Mutants of a minibinder against an HD domain-containing protein

The target was an HD domain-containing protein from Alphaproteobacteria.

Target sequence: MVRLASLEDVERLYAAHGGLTYGEGVTQMEHAAQCAALAQAEGAPASLVAAALLHDVGHLLTANEHAADAGLDERHEITGAQALKGLFGEAVRTPIALHVAAKRYLCFAEPGYFEALSPASVKSLALQGGPFDAGQAAAFERRPYWREAAALRRWDDLGKREDISGGTVADYESLLRGLLE

Starting binder sequence: GMHLSELPGPARRFIADLREALARARERAARDGLDPAARRRIERLRELLRHTESWVDPQDIRLQQ

In silico complex, binder last:
Amino acid sequence: MVRLASLEDVERLYAAHGGLTYGEGVTQMEHAAQCAALAQAEGAPASLVAAALLHDVGHLLTANEHAADAGLDERHEITGAQALKGLFGEAVRTPIALHVAAKRYLCFAEPGYFEALSPASVKSLALQGGPFDAGQAAAFERRPYWREAAALRRWDDLGKREDISGGTVADYESLLRGLLE
Amino acid sequence: GMHLSELPGPARRFIADLREALARARERAARDGLDPAARRRIERLRELLRHTESWVDPQDIRLQQ
Repeated sequence: MVRLASLEDVERLYAAHGGLTYGEGVTQMEHAAQCAALAQAEGAPASLVAAALLHDVGHLLTANEHAADAGLDERHEITGAQALKGLFGEAVRTPIALHVAAKRYLCFAEPGYFEALSPASVKSLALQGGPFDAGQAAAFERRPYWREAAALRRWDDLGKREDISGGTVADYESLLRGLLE
Repeated sequence: GMHLSELPGPARRFIADLREALARARERAARDGLDPAARRRIERLRELLRHTESWVDPQDIRLQQ
């Protein structure tokens, strides 16, 4: 089980692997920063801004941007949330852990959502179990932080602009230090 | 809405970048024509900017028309 021991470890990870794309046309660094900026622009609390920034950190830990092409569900949301244990609390980690479930939920709960997904997101969705059915959606709505995970997933879908950097993880250092356990 | 200058720096920079990208896309379309790819690019930038509508800069009001 990989654990990130400090904010400096998080920053080093993004410096080393933030250039990976995972089929989206943007780098992981660009995607992280765009999602965090969207969360801030919508007035999200600091914990959810941090969750948006770090939600794909699991991709950087495995560094296998072609896993979906090989038919493999990487489970990056679990890996990432677990790697942040001891560093950030549940308000950061739980929305991250749930953001793939949130994608499956929104496919069920929101007309048109599936059709708007990027090609990479459709490919990974199939590997992740597809859209929720009604029972799975009801179970998701009983999870702590499910609304935060759904909001995070919407920013995840939006923060994919190829012509905008969005900034870096370092731009959020003061916010992240305020959230350390 | 709240004034754009009240946003944290990263969000303010992101909104500025979106607005600049939209302005450049419109200038390119005016010069080169509004083909389907250019139309989709402009539409997506406008959609993203709707998430920022509560933050207003008077100098940028004309870009939202």

Every structure and binding outcome below was predicted by computation, and nothing was measured.

The first mutant changed binder glutamate 53 to leucine and tryptophan 55 to glutamine. Glu53, in helix 2, had no stable target contact, while the loop residue Trp55 hydrogen-bonded to the backbone of target Ala41. The pair was predicted to strengthen binding greatly, and the mutant became the parent sequence. Gln55 rested against target Glu42, and Leu53 still made no lasting contact. A smaller polar residue may suit position 55, but the contacts did not explain so large a gain, and neither mutation was tried alone.

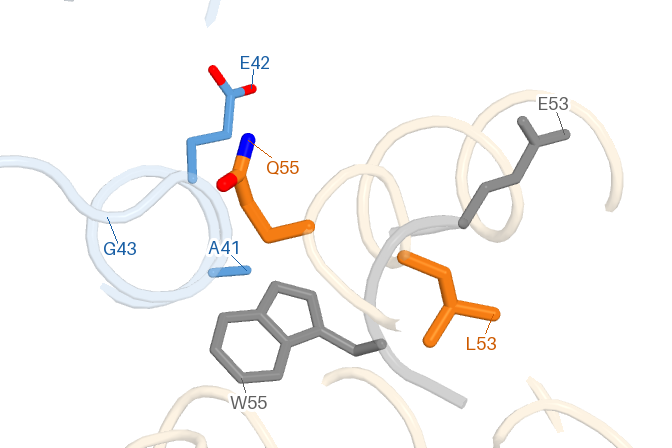
Tryptophan 55 to glutamine and glutamate 53 to leucine near target Ala41, Glu42 and Gly43, with the old binder laid onto the new pose (old side chains gray, new ones orange, target residues blue). In every panel, a dashed line is a polar contact in that particular model; the text follows the consensus of the predictions, so the two can differ.

Binder proline 10 to asparagine was next combined with leucine 48 to histidine. Pro10, in helix 1, had lain against target Gln40 and Tyr172, and Leu48, in helix 2, against target Leu158 and Arg161. The combination was predicted to be strongly deleterious and was dropped. No reliable bound pose emerged. Both mutations put polar groups where nonpolar side chains had met the target, so either could have been responsible.

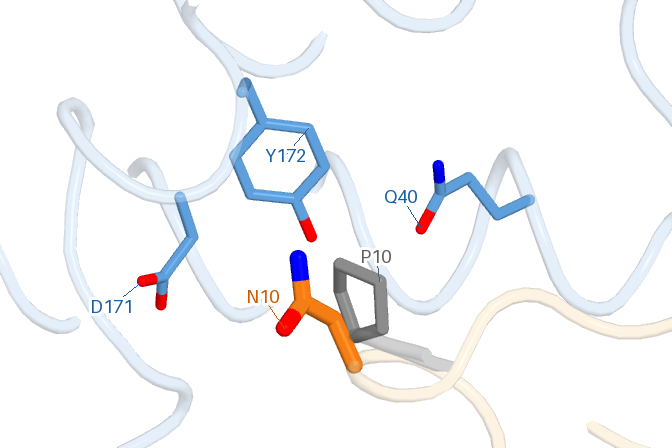
Proline 10 to asparagine, with target Gln40, Asp171 and Tyr172.

Leucine 48 to tyrosine, made alone, again replaced the binder side chain touching target Leu158 and Arg161. Predicted binding weakened sharply, and the parent sequence was kept. The binder could not be placed with confidence. The site probably favors a compact aliphatic side chain over a rigid ring bearing a polar group, which would also fit the histidine mutant.

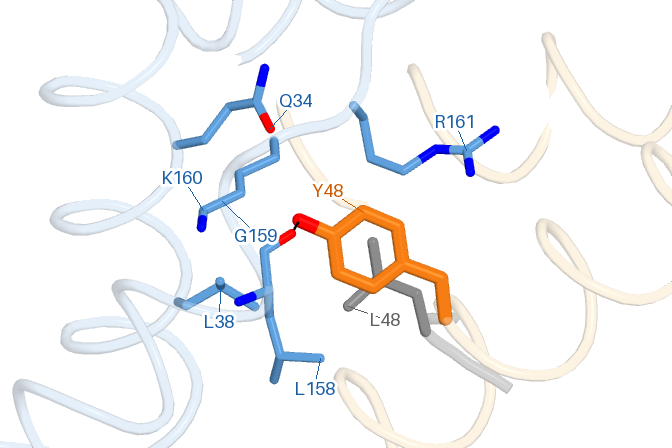
Leucine 48 to tyrosine among target residues including Leu38, Leu158 and Arg161.

Threonine 52 to alanine altered a residue of binder helix 2 that sat against target Leu38. It was predicted to be beneficial and joined the parent sequence. Ala52 only grazed target Leu38 and Ala41, but contacts appeared nearby: binder Glu47 met target Leu158, binder Leu48 reached target Leu38, and binder Gln55 hydrogen-bonded to the backbone of target Glu42. The smaller, helix-favoring alanine may have let helix 2 settle closer.

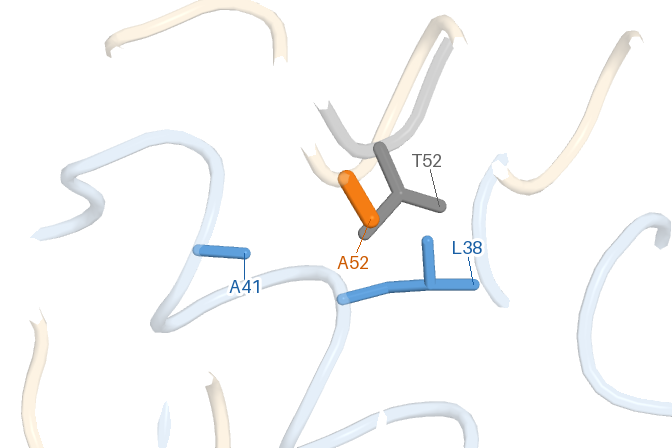
Threonine 52 to alanine beside target Leu38 and Ala41.

In binder helix 1, phenylalanine 14 to leucine replaced a ring that spanned target Gln34, Ala37, Leu38 and Ile164. The mutation was predicted to be neutral and was not adopted. Leu14 touched only target Ala37 and Leu38, and binder Gln55 lost its backbone bond to target Glu42. Covering those two nonpolar residues was apparently enough in this background.

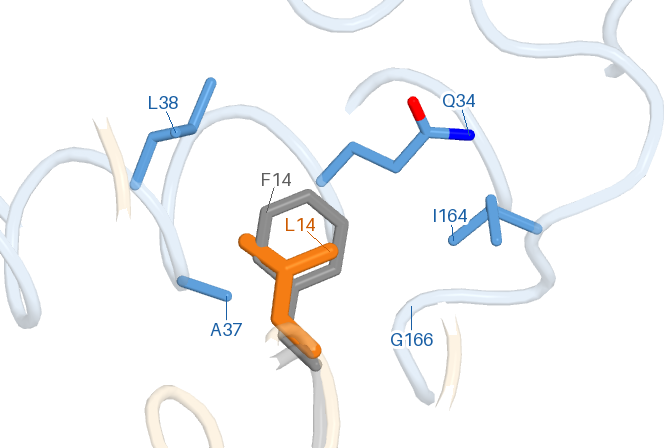
Phenylalanine 14 to leucine, with target Gln34, Ala37, Leu38 and Ile164.

Another mutant paired histidine 51 to asparagine with glutamine 55 to lysine. Binder His51 had hydrogen-bonded to target Glu42 and leaned on target Leu158, while binder Gln55 touched the same glutamate and bonded to its backbone. Together the mutations were predicted to weaken binding, so neither was kept. Asn51 scarcely reached either partner, Lys55 touched target Glu42 without the hydrogen bond, and binder Glu47 left target Leu158. Asparagine may have been too short, although the lysine could have contributed.

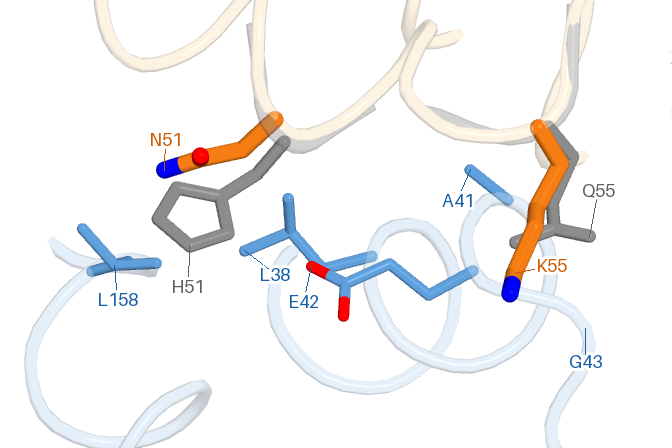
Histidine 51 to asparagine and glutamine 55 to lysine near target Ala41, Glu42 and Leu158.

Alanine 11 to glycine was then tried with phenylalanine 14 to leucine. Binder Ala11 had nestled against target Gln40 and Ala41, and binder Phe14 against target Gln34, Ala37, Leu38 and Ile164. The prediction was for much weaker binding, and the parent sequence stood. No dependable complex was obtained. Because the leucine alone had been neutral, the loss pointed to the glycine or to the two in combination. Glycine removes the contacting methyl group and tends to loosen a helix.

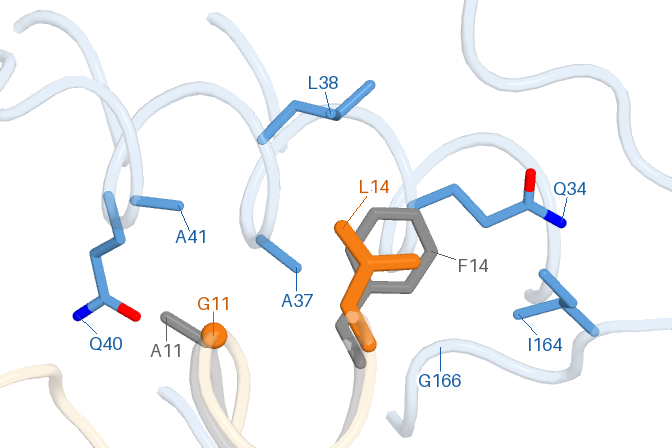
Alanine 11 to glycine and phenylalanine 14 to leucine, with target Ala37, Leu38, Gln40, Ala41 and Ile164.

Proline 10 to arginine changed a binder residue that, in the parent sequence of the time, touched target Tyr172. This single mutation was predicted to be highly deleterious and was discarded. The pose was too uncertain to show new contacts. Proline's compact ring may both fit against tyrosine and help start helix 1, roles that neither arginine nor the earlier asparagine would fill in the same way.

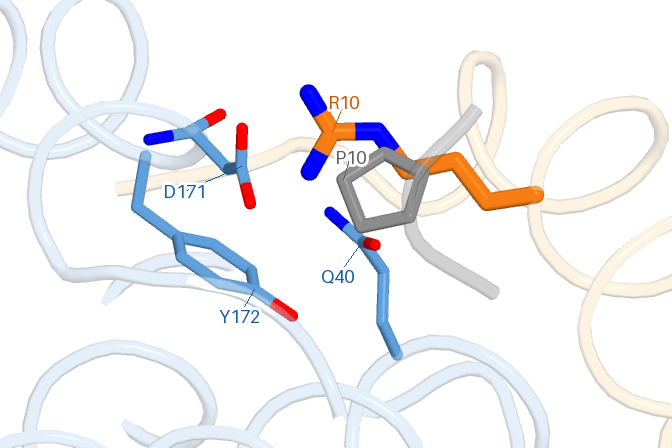
Proline 10 to arginine laid onto the earlier design's pose, near target Gln40, Asp171 and Tyr172.

Alanine 11 to tyrosine came with arginine 24 to valine, both in binder helix 1. Ala11 had contacted target Gln40 and Ala41, and Arg24 had formed a salt bridge with target Asp163. The mutant was predicted to weaken binding severely and was set aside. It gave no trustworthy pose. A tyrosine ring may not fit where a methyl group met the target helix, but its effect could not be separated from that of the valine.

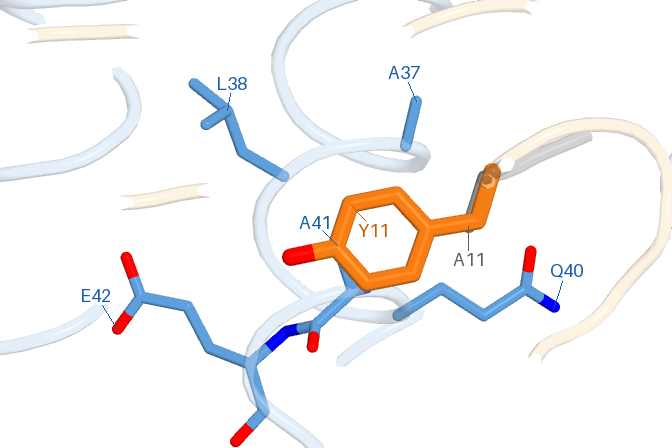
Alanine 11 to tyrosine overlaid on the earlier design's pose, with target Ala37, Gln40 and Ala41.

The next mutant carried alanine 21 to glycine and arginine 24 to glutamate. Binder Ala21 had touched target Ile164, and binder Arg24 had paired with target Asp163. Predicted binding was essentially unchanged, and the parent sequence was retained. Neither new residue held a steady contact with the target. Since even a charge reversal was tolerated, this end of helix 1 seemed peripheral, making the tyrosine the likelier problem in the preceding mutant.

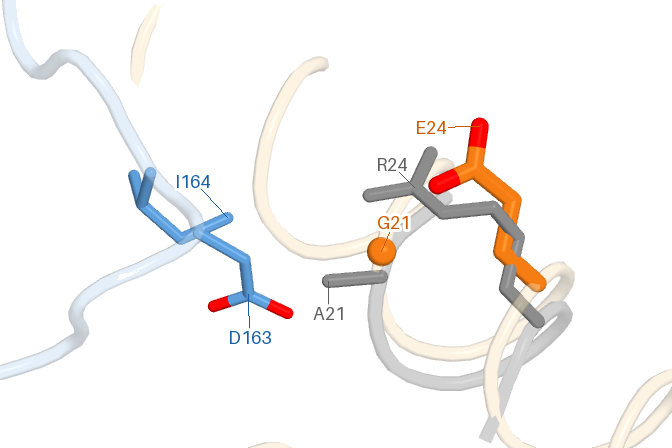
Alanine 21 to glycine and arginine 24 to glutamate, with target Asp163 and Ile164.

Histidine 51 to lysine exchanged the binder side chain that bonded to target Glu42 and lay on target Leu158. The predicted effect was neutral, so histidine stayed. Lys51 kept the leucine contact but not the hydrogen bond. Binder Gln55 moved its backbone bond from target Glu42 to Ala41, and binder Glu47 lost touch with target Leu158. Reaching that leucine from position 51 may matter more than bonding to the glutamate.

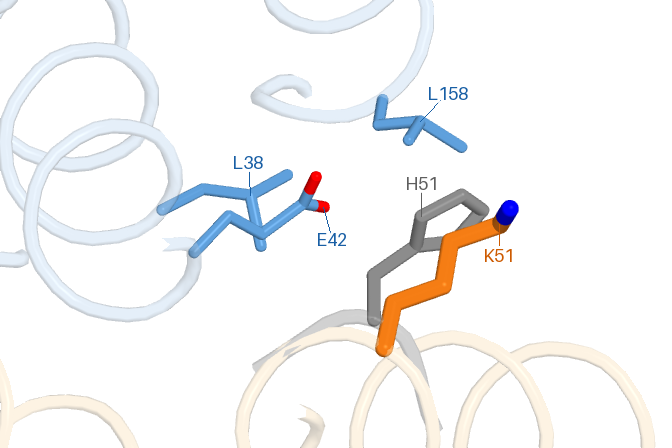
Histidine 51 to lysine beside target Leu38, Glu42 and Leu158.

Aspartate 17 to alanine was combined with alanine 52 to glutamine. Binder Asp17 had just brushed target Ile164, as binder Ala52 had target Leu38 and Ala41. A large loss of binding was predicted, and the mutant was not carried forward. Its placement on the target was unresolved. Crowding by glutamine would agree with the earlier benefit of shrinking position 52, though a cost at position 17 could not be excluded.

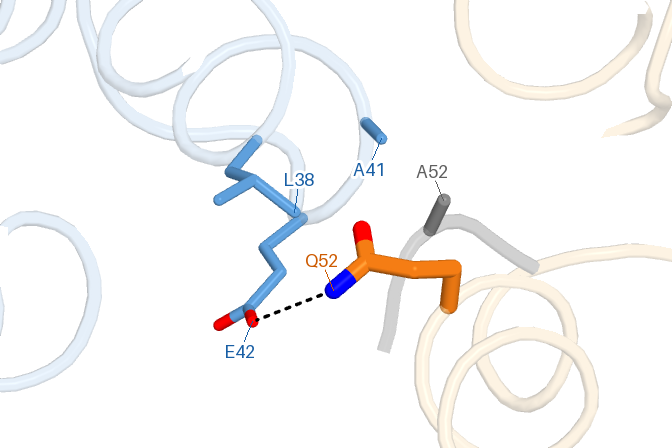
Alanine 52 to glutamine, with target Leu38, Ala41 and Glu42.

Two binder loop mutations followed, leucine 7 to methionine and serine 54 to glutamate. Leu7 had lightly touched target Ala41, and Ser54 had skimmed target Ala41 and Glu42. The pair was predicted to be deleterious and was rejected. Met7 made fuller contact with target Ala41, but Glu54 put a negative charge beside target Glu42, which lost its hydrogen bond to binder His51. Repulsion was a plausible cause, although the glutamate was not tested alone.

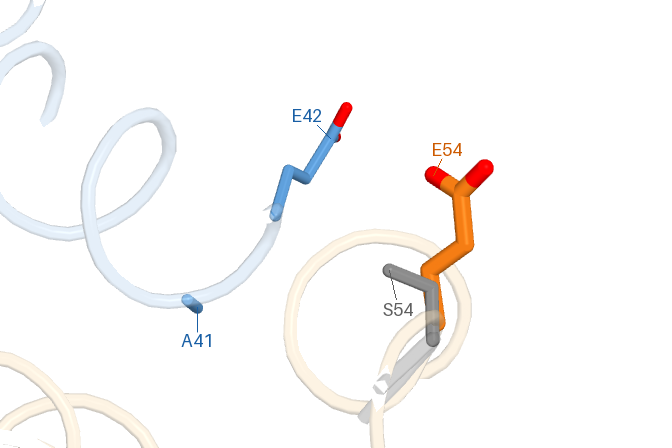
Serine 54 to glutamate near target Ala41 and Glu42.

Aspartate 17 to glutamate and leucine 18 to isoleucine altered neighbors in binder helix 1. Asp17 had made only glancing contact with target Ile164, while Leu18 rested on it. This mutant was predicted to strengthen binding and became the parent sequence. Glu17 lay along target Ile164 and Ser165 and hydrogen-bonded to the backbone of target Ser165 and Gly166, while Ile18 kept the contact leucine had made. Glutamate's extra methylene probably brought its carboxylate within reach of the target loop, but the gain could be assigned only to the pair.

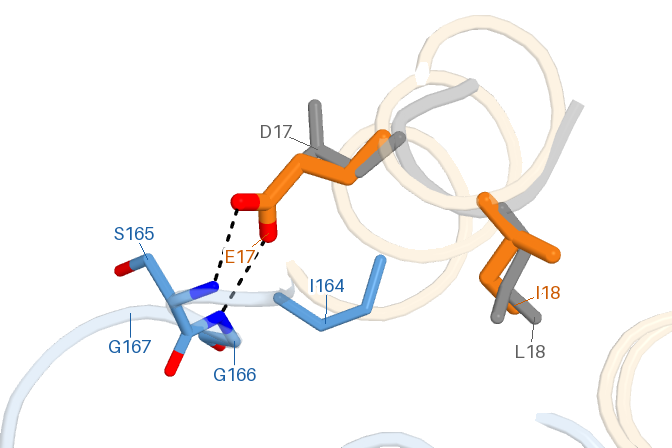
Aspartate 17 to glutamate and leucine 18 to isoleucine, with target Ile164, Ser165, Gly166 and Gly167.

Proline 8 to threonine replaced a binder loop residue lying against target Gln40. Binding was predicted to weaken, and proline was retained. Thr8 kept that contact and added a hydrogen bond to the same glutamine, while binder Ala11 lost touch with it. Binder Glu47 also gained a salt bridge to target Arg161. These contacts did not readily explain the decline; proline's rigidity may have helped position the start of helix 1.

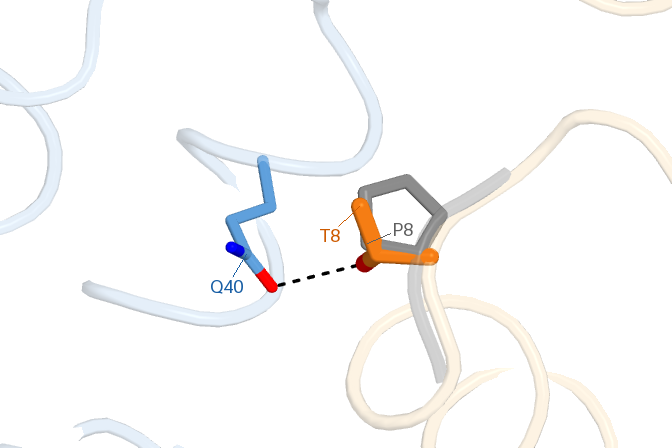
Proline 8 to threonine beside target Gln40.

Histidine 51 to arginine revisited the binder residue spanning target Glu42 and Leu158. It was predicted to be neutral, leaving the parent sequence as it was. Arg51 formed a salt bridge with the glutamate and still touched the leucine. Binder Ala21 gained contact with target Ile164 and binder Arg24 bonded to the backbone of target Asp163, but binder Glu47 and Leu48 both came away from target Leu158. The gains and losses may have cancelled.

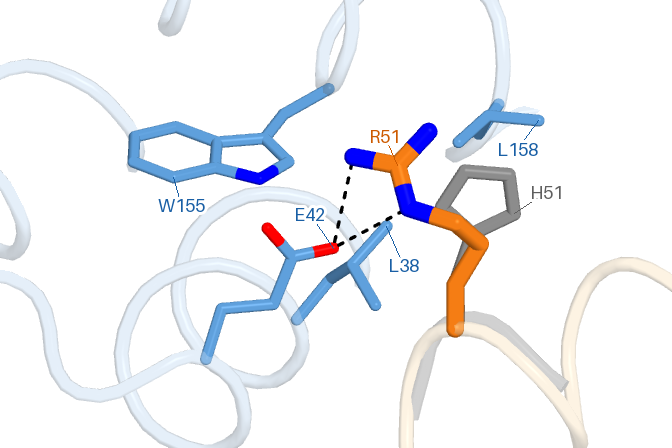
Histidine 51 to arginine, with target Leu38, Glu42, Trp155 and Leu158.

Alanine 11 to leucine was paired with glutamate 17 to histidine. Binder Ala11 had sat against target Gln40 and Ala41, and binder Glu17 had engaged the target loop from Ile164 to Gly166. The mutations were predicted to be severely deleterious and were not kept. No convincing bound arrangement was found. Leucine may have crowded the target helix, histidine may have failed to replace the backbone hydrogen bonds, or both.

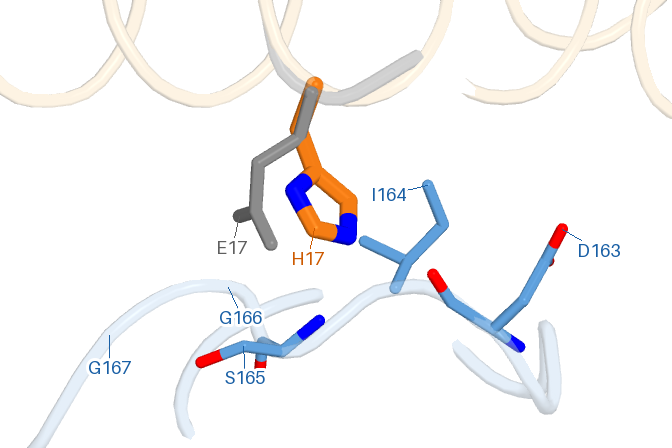
Glutamate 17 to histidine laid onto the earlier design's pose, with target residues Asp163 through Gly167.

The best design overall carried aspartate 17 to glutamate, leucine 18 to isoleucine, threonine 52 to alanine, glutamate 53 to leucine and tryptophan 55 to glutamine. It was predicted to bind far better than the starting sequence, and its interface was modelled with confidence.

Final binder sequence: GMHLSELPGPARRFIAEIREALARARERAARDGLDPAARRRIERLRELLRHALSQVDPQDIRLQQ

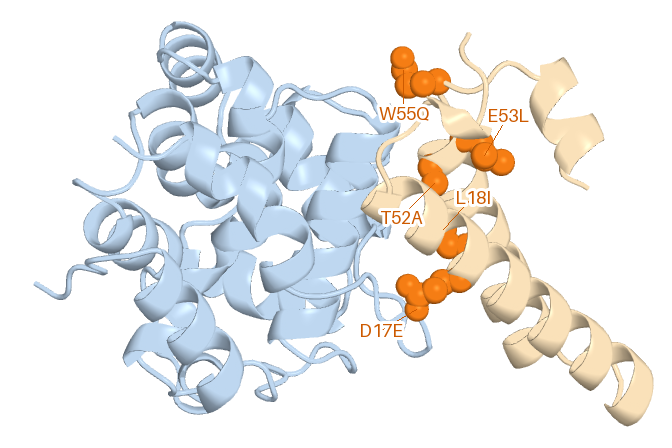
The whole final complex, with the target pale blue, the binder pale orange and the side chains that differ from the start shown as orange spheres.

Against this target, the predictions favored a close, largely nonpolar fit from both binder helices. Along and just before helix 1, that meant prolines at positions 8 and 10 against target Gln40 and Tyr172, alanine at 11 against target Gln40 and Ala41, and a hydrophobic residue at 14, phenylalanine or leucine, over target Ala37 and Leu38. Glutamate at 17, bonding to the backbone of target Ser165 and Gly166, was favored together with isoleucine at 18 on target Ile164. On helix 2, the predictions preferred leucine at 48 among target Leu38, Leu158 and Arg161, a small alanine at 52, and a residue at 51 long enough to reach target Leu158, whether histidine, lysine or arginine. Leucine at 53 and glutamine at 55 were favored as a pair, while binder positions 21 and 24 appeared to matter little.

In the binder, the predictions disfavored replacing either proline or putting a polar ring at 48. With less certainty, because these mutations came in pairs, they also argued against glycine or bulky residues at 11, a short asparagine at 51, a long side chain at 52, and a negative charge at 54 beside target Glu42.